Client: My target is Immunity protein 53 from Lentzea, and my binder is a nanobody. How does the starting design sit on it?

Target: MRDDLPETVPSAHRLEAWTTAGDLLGCWDGTEAAAVLELVATFPGEEGMRCFNPGYAIWAYSADGEFLFDLEFCYRCNWVGVREQGQRQRLVPFEPESVPAKELLARFLAFEPSTRD

Starting design: EVQLLESGGGEVQPGGSLRLSCAASGFTFRVAVMSWYRQAPGKQREWVSTIYHSGDTFYAESVKGRFTISRDNAKNTLYLQMSSLRAEDTAVYYCAKTYGLVFAEDEDNVQYWGQGTLVTVKP

The predicted pose of the binder on its target:
């Protein structure tokens, strides 16, 4: 995944975690933001399905608050939608059952209340 | 519940202008990726334009330079300003909440559709 991420990843200071329904789940800043993007950079994958219906998104901002890029994760279709400022979205395949992809999903879910815990 | 309500359609002469509106409710509008699609009689529905939460805009080649997509987040309203209209622009225009552009020609990219507003450009 690393070579498919935007060149602006090192400039990302603040990440907003969203559901694609429009819920702001939480944020990662500074070194946490870098760690999340490093996690995404390690995603393996070679092919996705012929669909795209992402459930989660990351919006990335610079320290000055400038929008840099967004990532949309379709765990059912095996795609990350990558969109840099001013560009169309492109799809990058990933393996949703891989260790780094499961870790990211766990971080999204950790913002949401448990129904049984 | 999600609602997308289009208005502003009608008849216009070639070279004329129209402004379409789409009133949105039932979701957080300012974060949504919003699009216009159109369907001419006897044809498949086709993508026209998309505006992202960031303000980035994109257009089908057939409408570049003639159509402008915009949004007013304070009013939860999506717009399409159409100018230099041609007979081939005659269609039902649909407001849509979408996931993005990668499969813009594939309607499975659309989460919610409006009911449509008819635009007729006289021959």
């Amino acid at each position: 995944m690393r070579d498919d991420l935007p060149e602006t990843v090192p400039s990302a200071h603040r990440l907003e975690a969203w559901t694609t329904a429009g819920d702001l789940l939480g944020c990662w800043d500074g070194t946490e933001a870098a760690a999340v993007l490093e996690l995404v950079a390690t995603f393996p994958g070679e092919e996705g399905m012929r669909c795209f219906n992402p459930g989660y998104a990351i919006w990335a901002y610079s320290a000055d608050g400038e929008f840099l890029f967004d990532l949309e994760f379709c765990y059912r279709c095996n795609w990350v939608g990558v969109r840099e400022q001013g560009q169309r979205q492109r799809l990058v395949p990933f393996e949703p059952e891989s260790v780094p992809a499961k870790e990211l999903l766990a971080r999204f879910l950790a913002f949401e209340p448990s129904t049984r815990d | 519940e999600v609602q997308l309500l289009e208005s502003g359609g009608g008849e216009v002469q070639p070279g004329g202008s129209l402004r379409l509106s789409c009133a949105a409710s039932g979701f957080t509008f300012r974060v949504a990726v919003m699009s216009w699609y159109r369907q001419a009689p006897g044809k498949q529905r086709e993508w026209v334009s998309t505006i992202y939460h960031s303000g980035d805009t994109f257009y089908a080649e057939s409408v570049k330079g003639r159509f402008t997509i915009s949004r007013d987040n304070a009013k939860n309203t999506l717009y399409l300003q159409m100018s230099s209209l041609r007979a081939e622009d005659t269609a039902v225009y649909y407001c849509a909440k979408t996931y993005g552009l990668v499969f813009a020609e594939d309607e499975d990219n659309v989460q919610y559709w409006g009911q449509g507003t008819l635009v007729t450009v006289k021959p």

Consultant: Every structure and outcome here is a prediction, with no binding measurements behind it. Residues are numbered sequentially along each chain, not by an antibody scheme.

The binder's CDR2, through Y52, H53, S54, D56 and F58, covers target W59, F67, D70, R83 and the loop from G86 to R88. In CDR1, V31 rests on target W18, G22 and W59, while framework W47 meets target R88. CDR3 uses Y99 and L101 to F103 to reach two target stretches, F52 to P54 and R88 to L91. This design is our first incumbent, meaning the best so far.

Client: Trial 1 is H53V. The histidine lies against target W59 and F67 and hydrogen-bonds to D70. What happens?

Consultant: The substitution is expected to hurt, so the incumbent stays. No reliable pose emerges, but valine's side chain cannot hydrogen-bond to target D70, which may explain the loss.

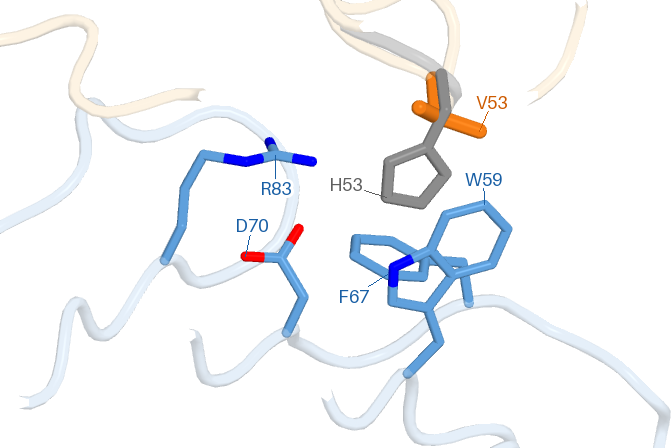
H53V overlaid on the earlier pose, with the old side chain gray, the new one orange, and target W59, F67, D70 and R83 blue. Throughout, dashed lines are the polar contacts of just the one model drawn; some don't hold up in repeat predictions, and the text doesn't count them.

Client: Trial 2 combines H53I, S54V, L101H and F103L. Beside that histidine, S54 touches target F67 and hydrogen-bonds to R83. Binder L101 meets target R88, and F103 meets target F52 and L91.

Consultant: This is a large predicted loss, and the binder's placement is uncertain. Removing two polar CDR2 side chains is a plausible cause, though the four effects cannot be separated.

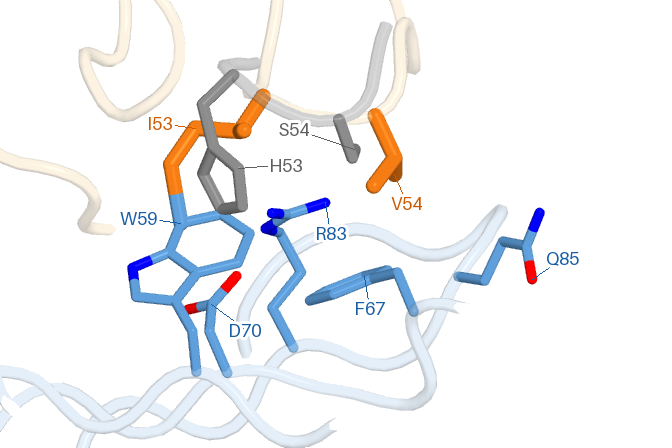
H53I and S54V beside target W59, F67, D70, R83 and Q85.

Client: Trial 3 is F58P, replacing a ring that lies along target G86, Q87 and R88.

Consultant: It underperforms in silico, with no trustworthy model of the complex. Proline probably gives up the ring's broad contact and may also distort the binder's backbone.

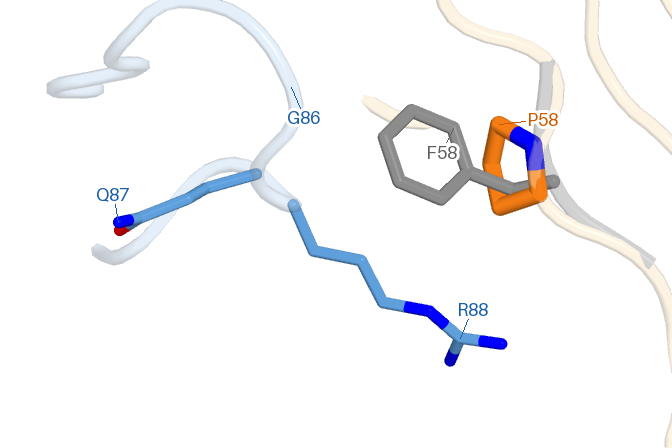
F58P overlaid on the earlier pose, near target G86, Q87 and R88.

Client: What about L101I in trial 4? That leucine leans on target R88.

Consultant: It is expected to hurt badly. The new contacts are unresolved, so they offer no explanation. Isoleucine branches closer to the backbone and might disturb the shape of CDR3.

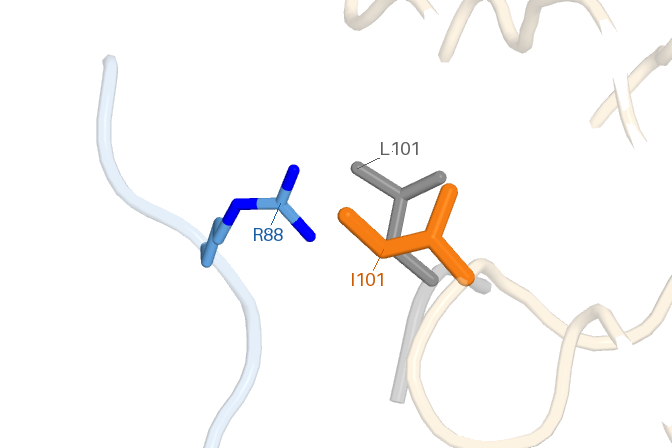
L101I next to target R88.

Client: Trial 5 is H53L, at the histidine touching target W59, F67 and D70.

Consultant: The predicted loss is large, and no dependable pose results. Leucine could suit the aromatic neighbors, but it offers the target's acidic D70 no partner, a likely cost.

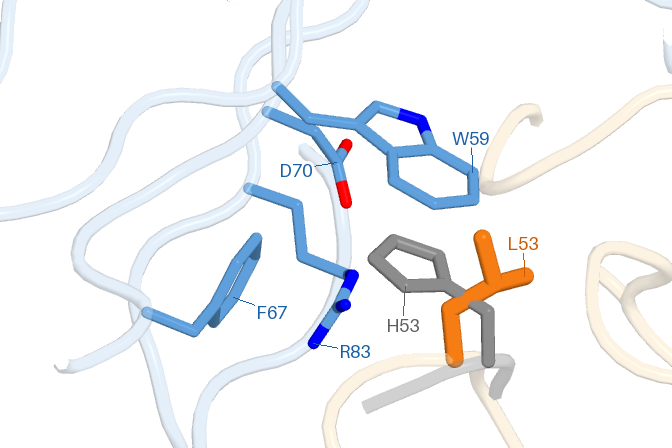
H53L placed on the earlier pose among target W59, F67, D70 and R83.

Client: Trial 6 takes F103L alone, where the ring contacts target F52 and L91.

Consultant: It comes out about level in silico, and the incumbent stays. L103 has no lasting target contact. Binder L101 trades target R88 for L91 and a backbone hydrogen bond to Q89, while binder V102 loses target Q89 and R90. These changes may roughly cancel.

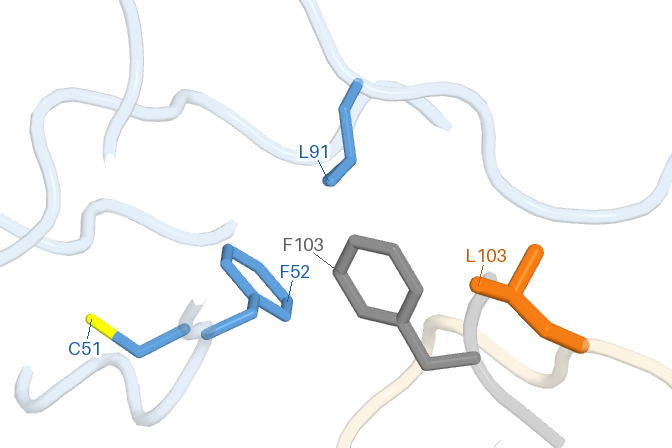
F103L with target C51, F52 and L91.

Client: Trial 7 brings H53Y, S54V, D56T and K97Y. H53 and S54 hydrogen-bond to target D70 and R83, respectively. D56 forms a salt bridge with target R83 and a hydrogen bond to the G86 backbone. Binder K97 has no stable contact.

Consultant: Together they underperform severely in silico, leaving no clear binding arrangement. Disruption of CDR2's polar network seems likely, but no single substitution can be blamed.

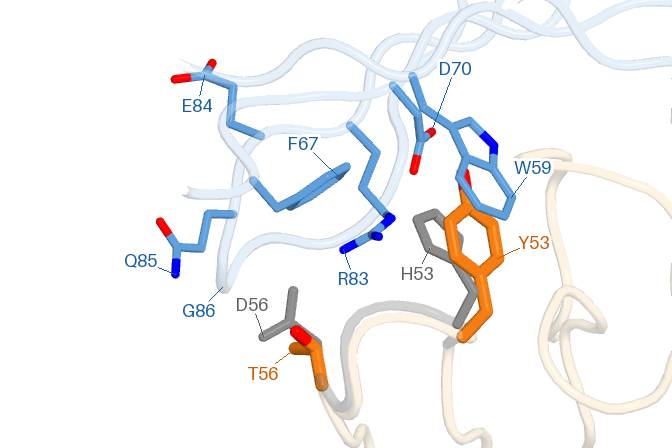
H53Y and D56T overlaid on the earlier pose, near target W59, F67, D70, R83 and G86.

Client: Trial 8 is H53W, changing the ring that sits against target W59 and F67 and bonds to D70.

Consultant: A large loss is predicted, without a credible pose. Tryptophan can donate a hydrogen bond, but its bulk and differently placed nitrogen probably fit poorly here.

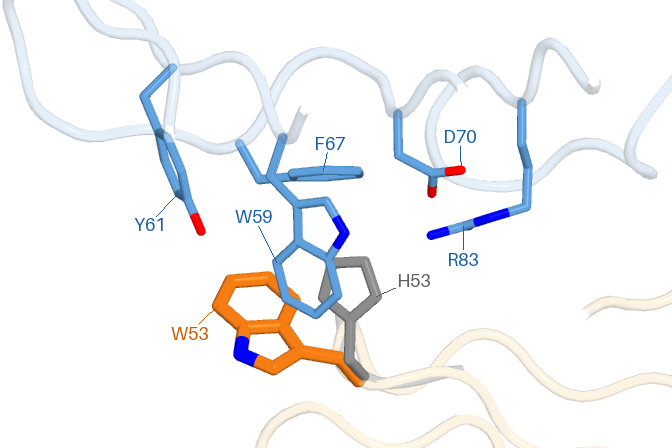
H53W among target W59, Y61, F67, D70 and R83.

Client: Trial 9 is S54N. The serine touches target F67 and hydrogen-bonds to R83.

Consultant: This outperforms the starting design in silico and becomes the incumbent. N54 keeps both interactions, while binder V102 loses target R90. The contacts do not explain the gain, though the longer amide might reach target R83 with better geometry.

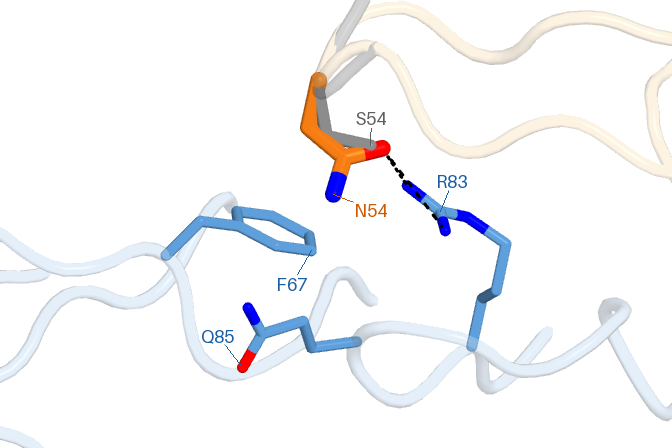
S54N beside target F67, R83 and Q85.

Client: With N54 carried forward, trial 10 is Y52Q. The tyrosine rests against target R83.

Consultant: That is expected to hurt greatly, and the variant cannot be placed reliably. Aromatic rings pair well with arginine's flat, charged end, and glutamine presumably cannot supply the same support.

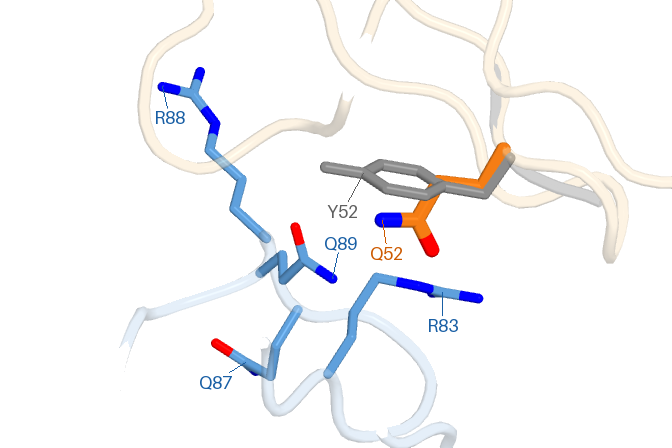
Y52Q set on the earlier pose, with target R83, Q87, R88 and Q89.

Client: Trial 11 is N54F, at the asparagine that contacts target F67 and bonds to R83.

Consultant: It underperforms by a wide margin in silico. The pose is unsettled, but phenylalanine adds bulk and cannot make that side-chain hydrogen bond, and either could matter.

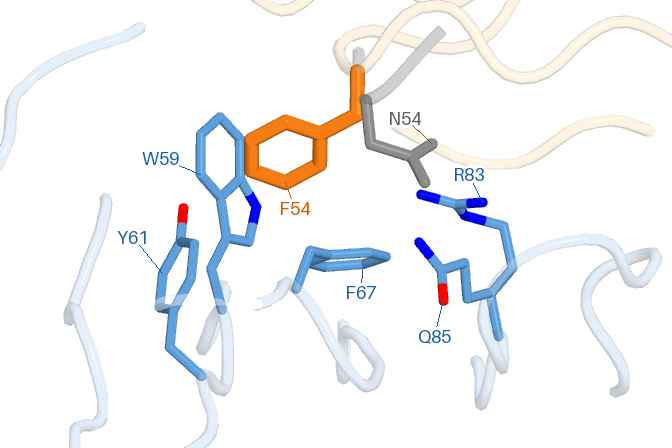
N54F near target W59, Y61, F67, R83 and Q85.

Client: Trial 12 combines A32F, Y99R, V102S and A104G. Neither alanine consistently touches the target. In the incumbent, Y99 meets target F52 and N53, and V102 meets target L91.

Consultant: The set brings a predicted gain, and all four enter the incumbent. F32 covers target T20, A21 and G22. S102 hydrogen-bonds to target D70 and lies against E72, making a backbone hydrogen bond there. R99 only grazes target T20 and N53, and G104 has no persistent contact.

Binder L101 gains target W59 and a backbone hydrogen bond to E72, and binder E105 reaches target R88. Meanwhile, V31 loses target G22 and F58 loses target G86. Added CDR1 packing and a reseated CDR3 plausibly account for the gain, but no substitution earns individual credit.

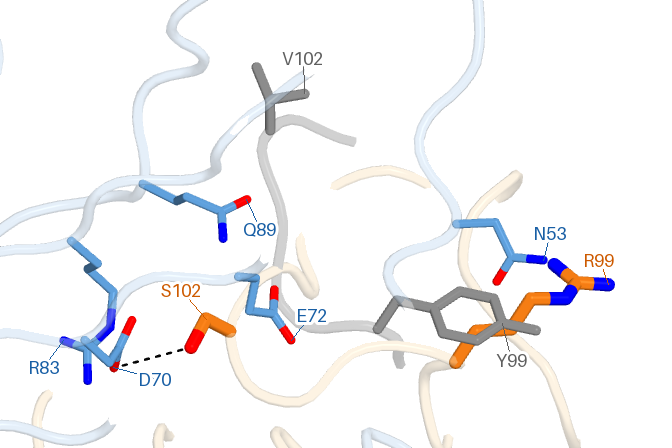
V102S and Y99R, with the old binder overlaid on the new pose, near target N53, D70, E72, R83 and Q89.

Client: Trial 13 is Y52E, D56N, F58H and S102Y. Y52 and D56 engage target R83, with D56 also touching G86. F58 meets target Q87 and R88, and S102 bonds to target D70 and E72.

Consultant: They are expected to hurt substantially, and no convincing complex emerges. Target R83 would lose its aromatic neighbor and its existing salt bridge, while tyrosine might crowd the serine's site. Any of these could contribute.

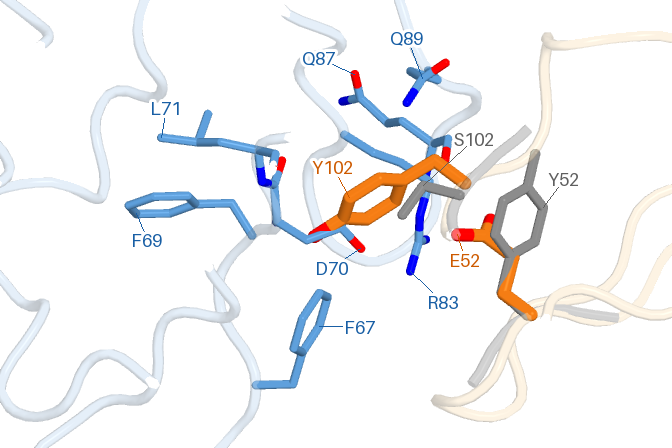
S102Y and Y52E overlaid on the earlier pose, near target F67, D70, R83, Q87 and Q89.

Client: Trial 14 is F58E, at the ring now lying against target Q87 and R88.

Consultant: The result is a predicted loss. E58 still touches target R88 and forms a salt bridge with it, but the Q87 contact disappears. The charge pair apparently does not repay the ring's wider packing.

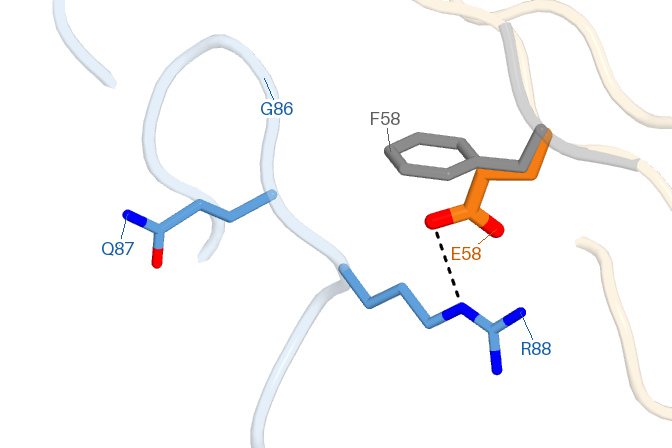
F58E alongside target G86, Q87 and R88.

Client: Trial 15 groups F32S, Y52E, H53Y and N109I. F32 covers target T20 to G22, Y52 meets target R83, and H53 contacts target W59, F67 and D70. N109 just brushes target F52.

Consultant: The group underperforms heavily in silico, with its placement in doubt. Changing three interface rings at once probably costs too much fit, though their shares are unknown.

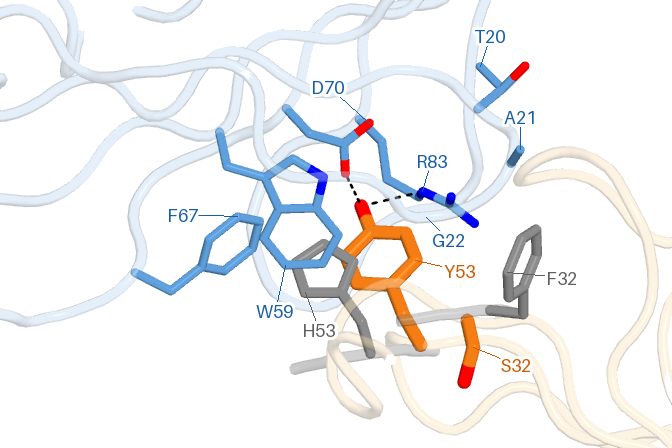
H53Y and F32S with target T20, A21, G22, W59, F67, D70 and R83.

Client: How does Y52L fare in trial 16? The tyrosine's partner is still target R83.

Consultant: It gives a large predicted loss and no firm pose. With glutamine also faring poorly, this suggests the position needs more than polarity or hydrophobicity, perhaps the flat ring itself.

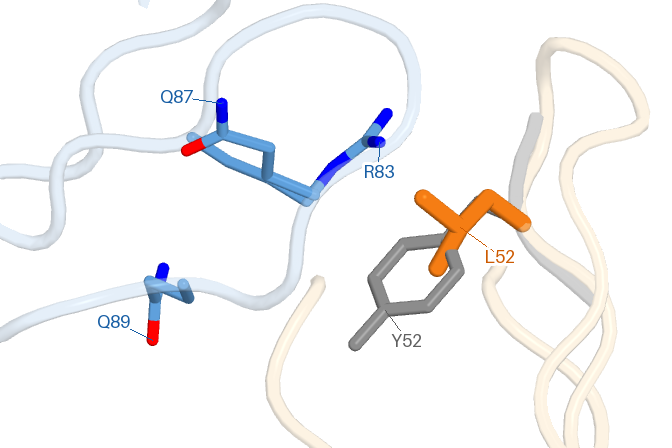
Y52L superimposed on the earlier pose, beside target R83, Q87 and Q89.

Client: Trial 17 puts H53L into the current incumbent, where histidine still touches target W59 and F67 and bonds to D70.

Consultant: Here too it is expected to hurt badly. L53 retains target W59 but loses both F67 and the D70 hydrogen bond. That supports the idea that histidine supplies packing and polar recognition together.

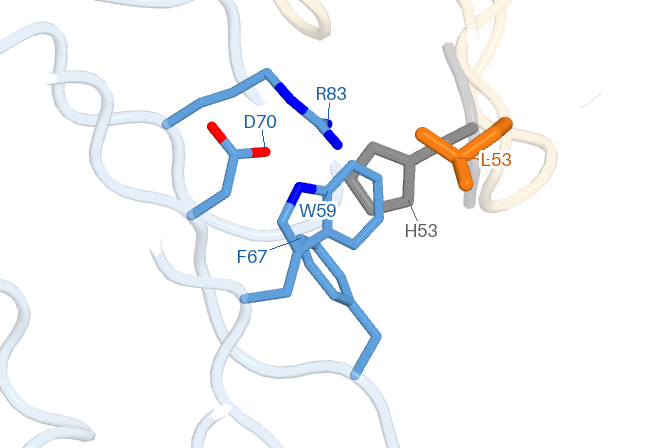
H53L among target W59, F67, D70 and R83.

Client: Trial 18 is F103G. In the incumbent, this ring rests on target Q89.

Consultant: The substitution is expected to help and joins the incumbent. G103 only skims target E72 and Q89, while binder F58 regains target G86. The contacts explain little, but glycine may let CDR3 settle with less strain. The earlier neutral F103L also suggests the ring is dispensable.

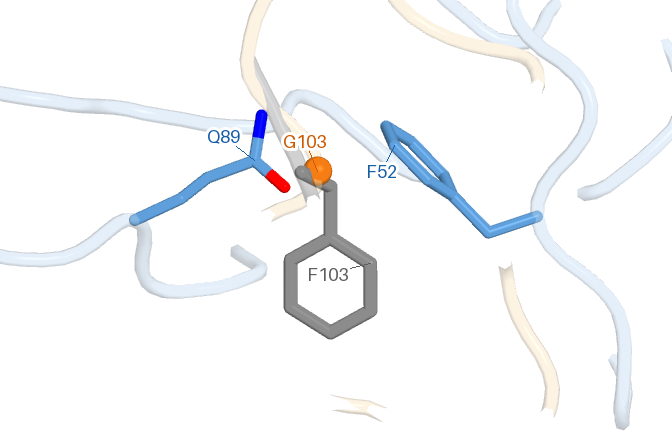
F103G near target F52 and Q89.

Client: Which design is best overall?

Consultant: It carries A32F, S54N, Y99R, V102S, F103G and A104G. It far outperforms the start in silico, and its interface is modelled with confidence.

Final design: EVQLLESGGGEVQPGGSLRLSCAASGFTFRVFVMSWYRQAPGKQREWVSTIYHNGDTFYAESVKGRFTISRDNAKNTLYLQMSSLRAEDTAVYYCAKTRGLSGGEDEDNVQYWGQGTLVTVKP

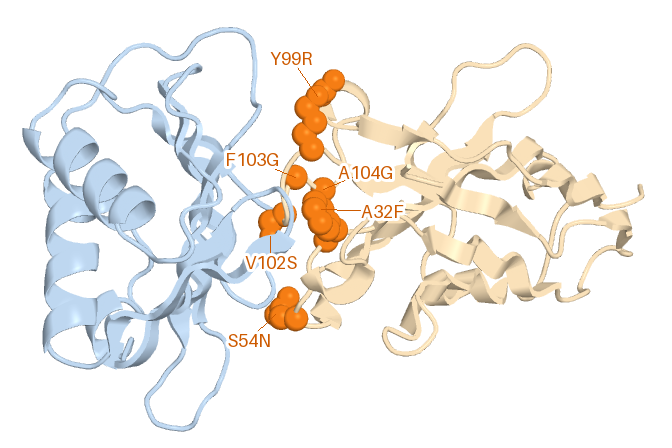
The whole final complex, with the target pale blue, the binder pale orange, and side chains that differ from the start as orange spheres.

Client: What does this target want from a binder?

Consultant: The predictions favor a CDR2 that combines rings with well-placed polar groups. Histidine at 53 fits target W59 and F67 while bonding to D70. Aromatic Y52, the N54 amide and acidic D56 surround target R83, although D56 is never varied alone. F58 supplies a broad face for the target loop from G86 to R88, where binder W47 also packs and E105 makes a salt bridge.

Elsewhere, they favor hydrophobic V31 and F32 over target W18, A21, G22 and W59. L101 covers target W18, T20 and W59, small polar S102 bonds to target D70, and both make backbone hydrogen bonds to target E72. Glycine suits position 103 in this setting. F32, R99, S102 and G104 are supported only as a group.

The predictions argue against replacing H53, removing the rings at 52 or 58, putting a bulky hydrophobic residue at 54, or assuming that isoleucine can stand in for L101.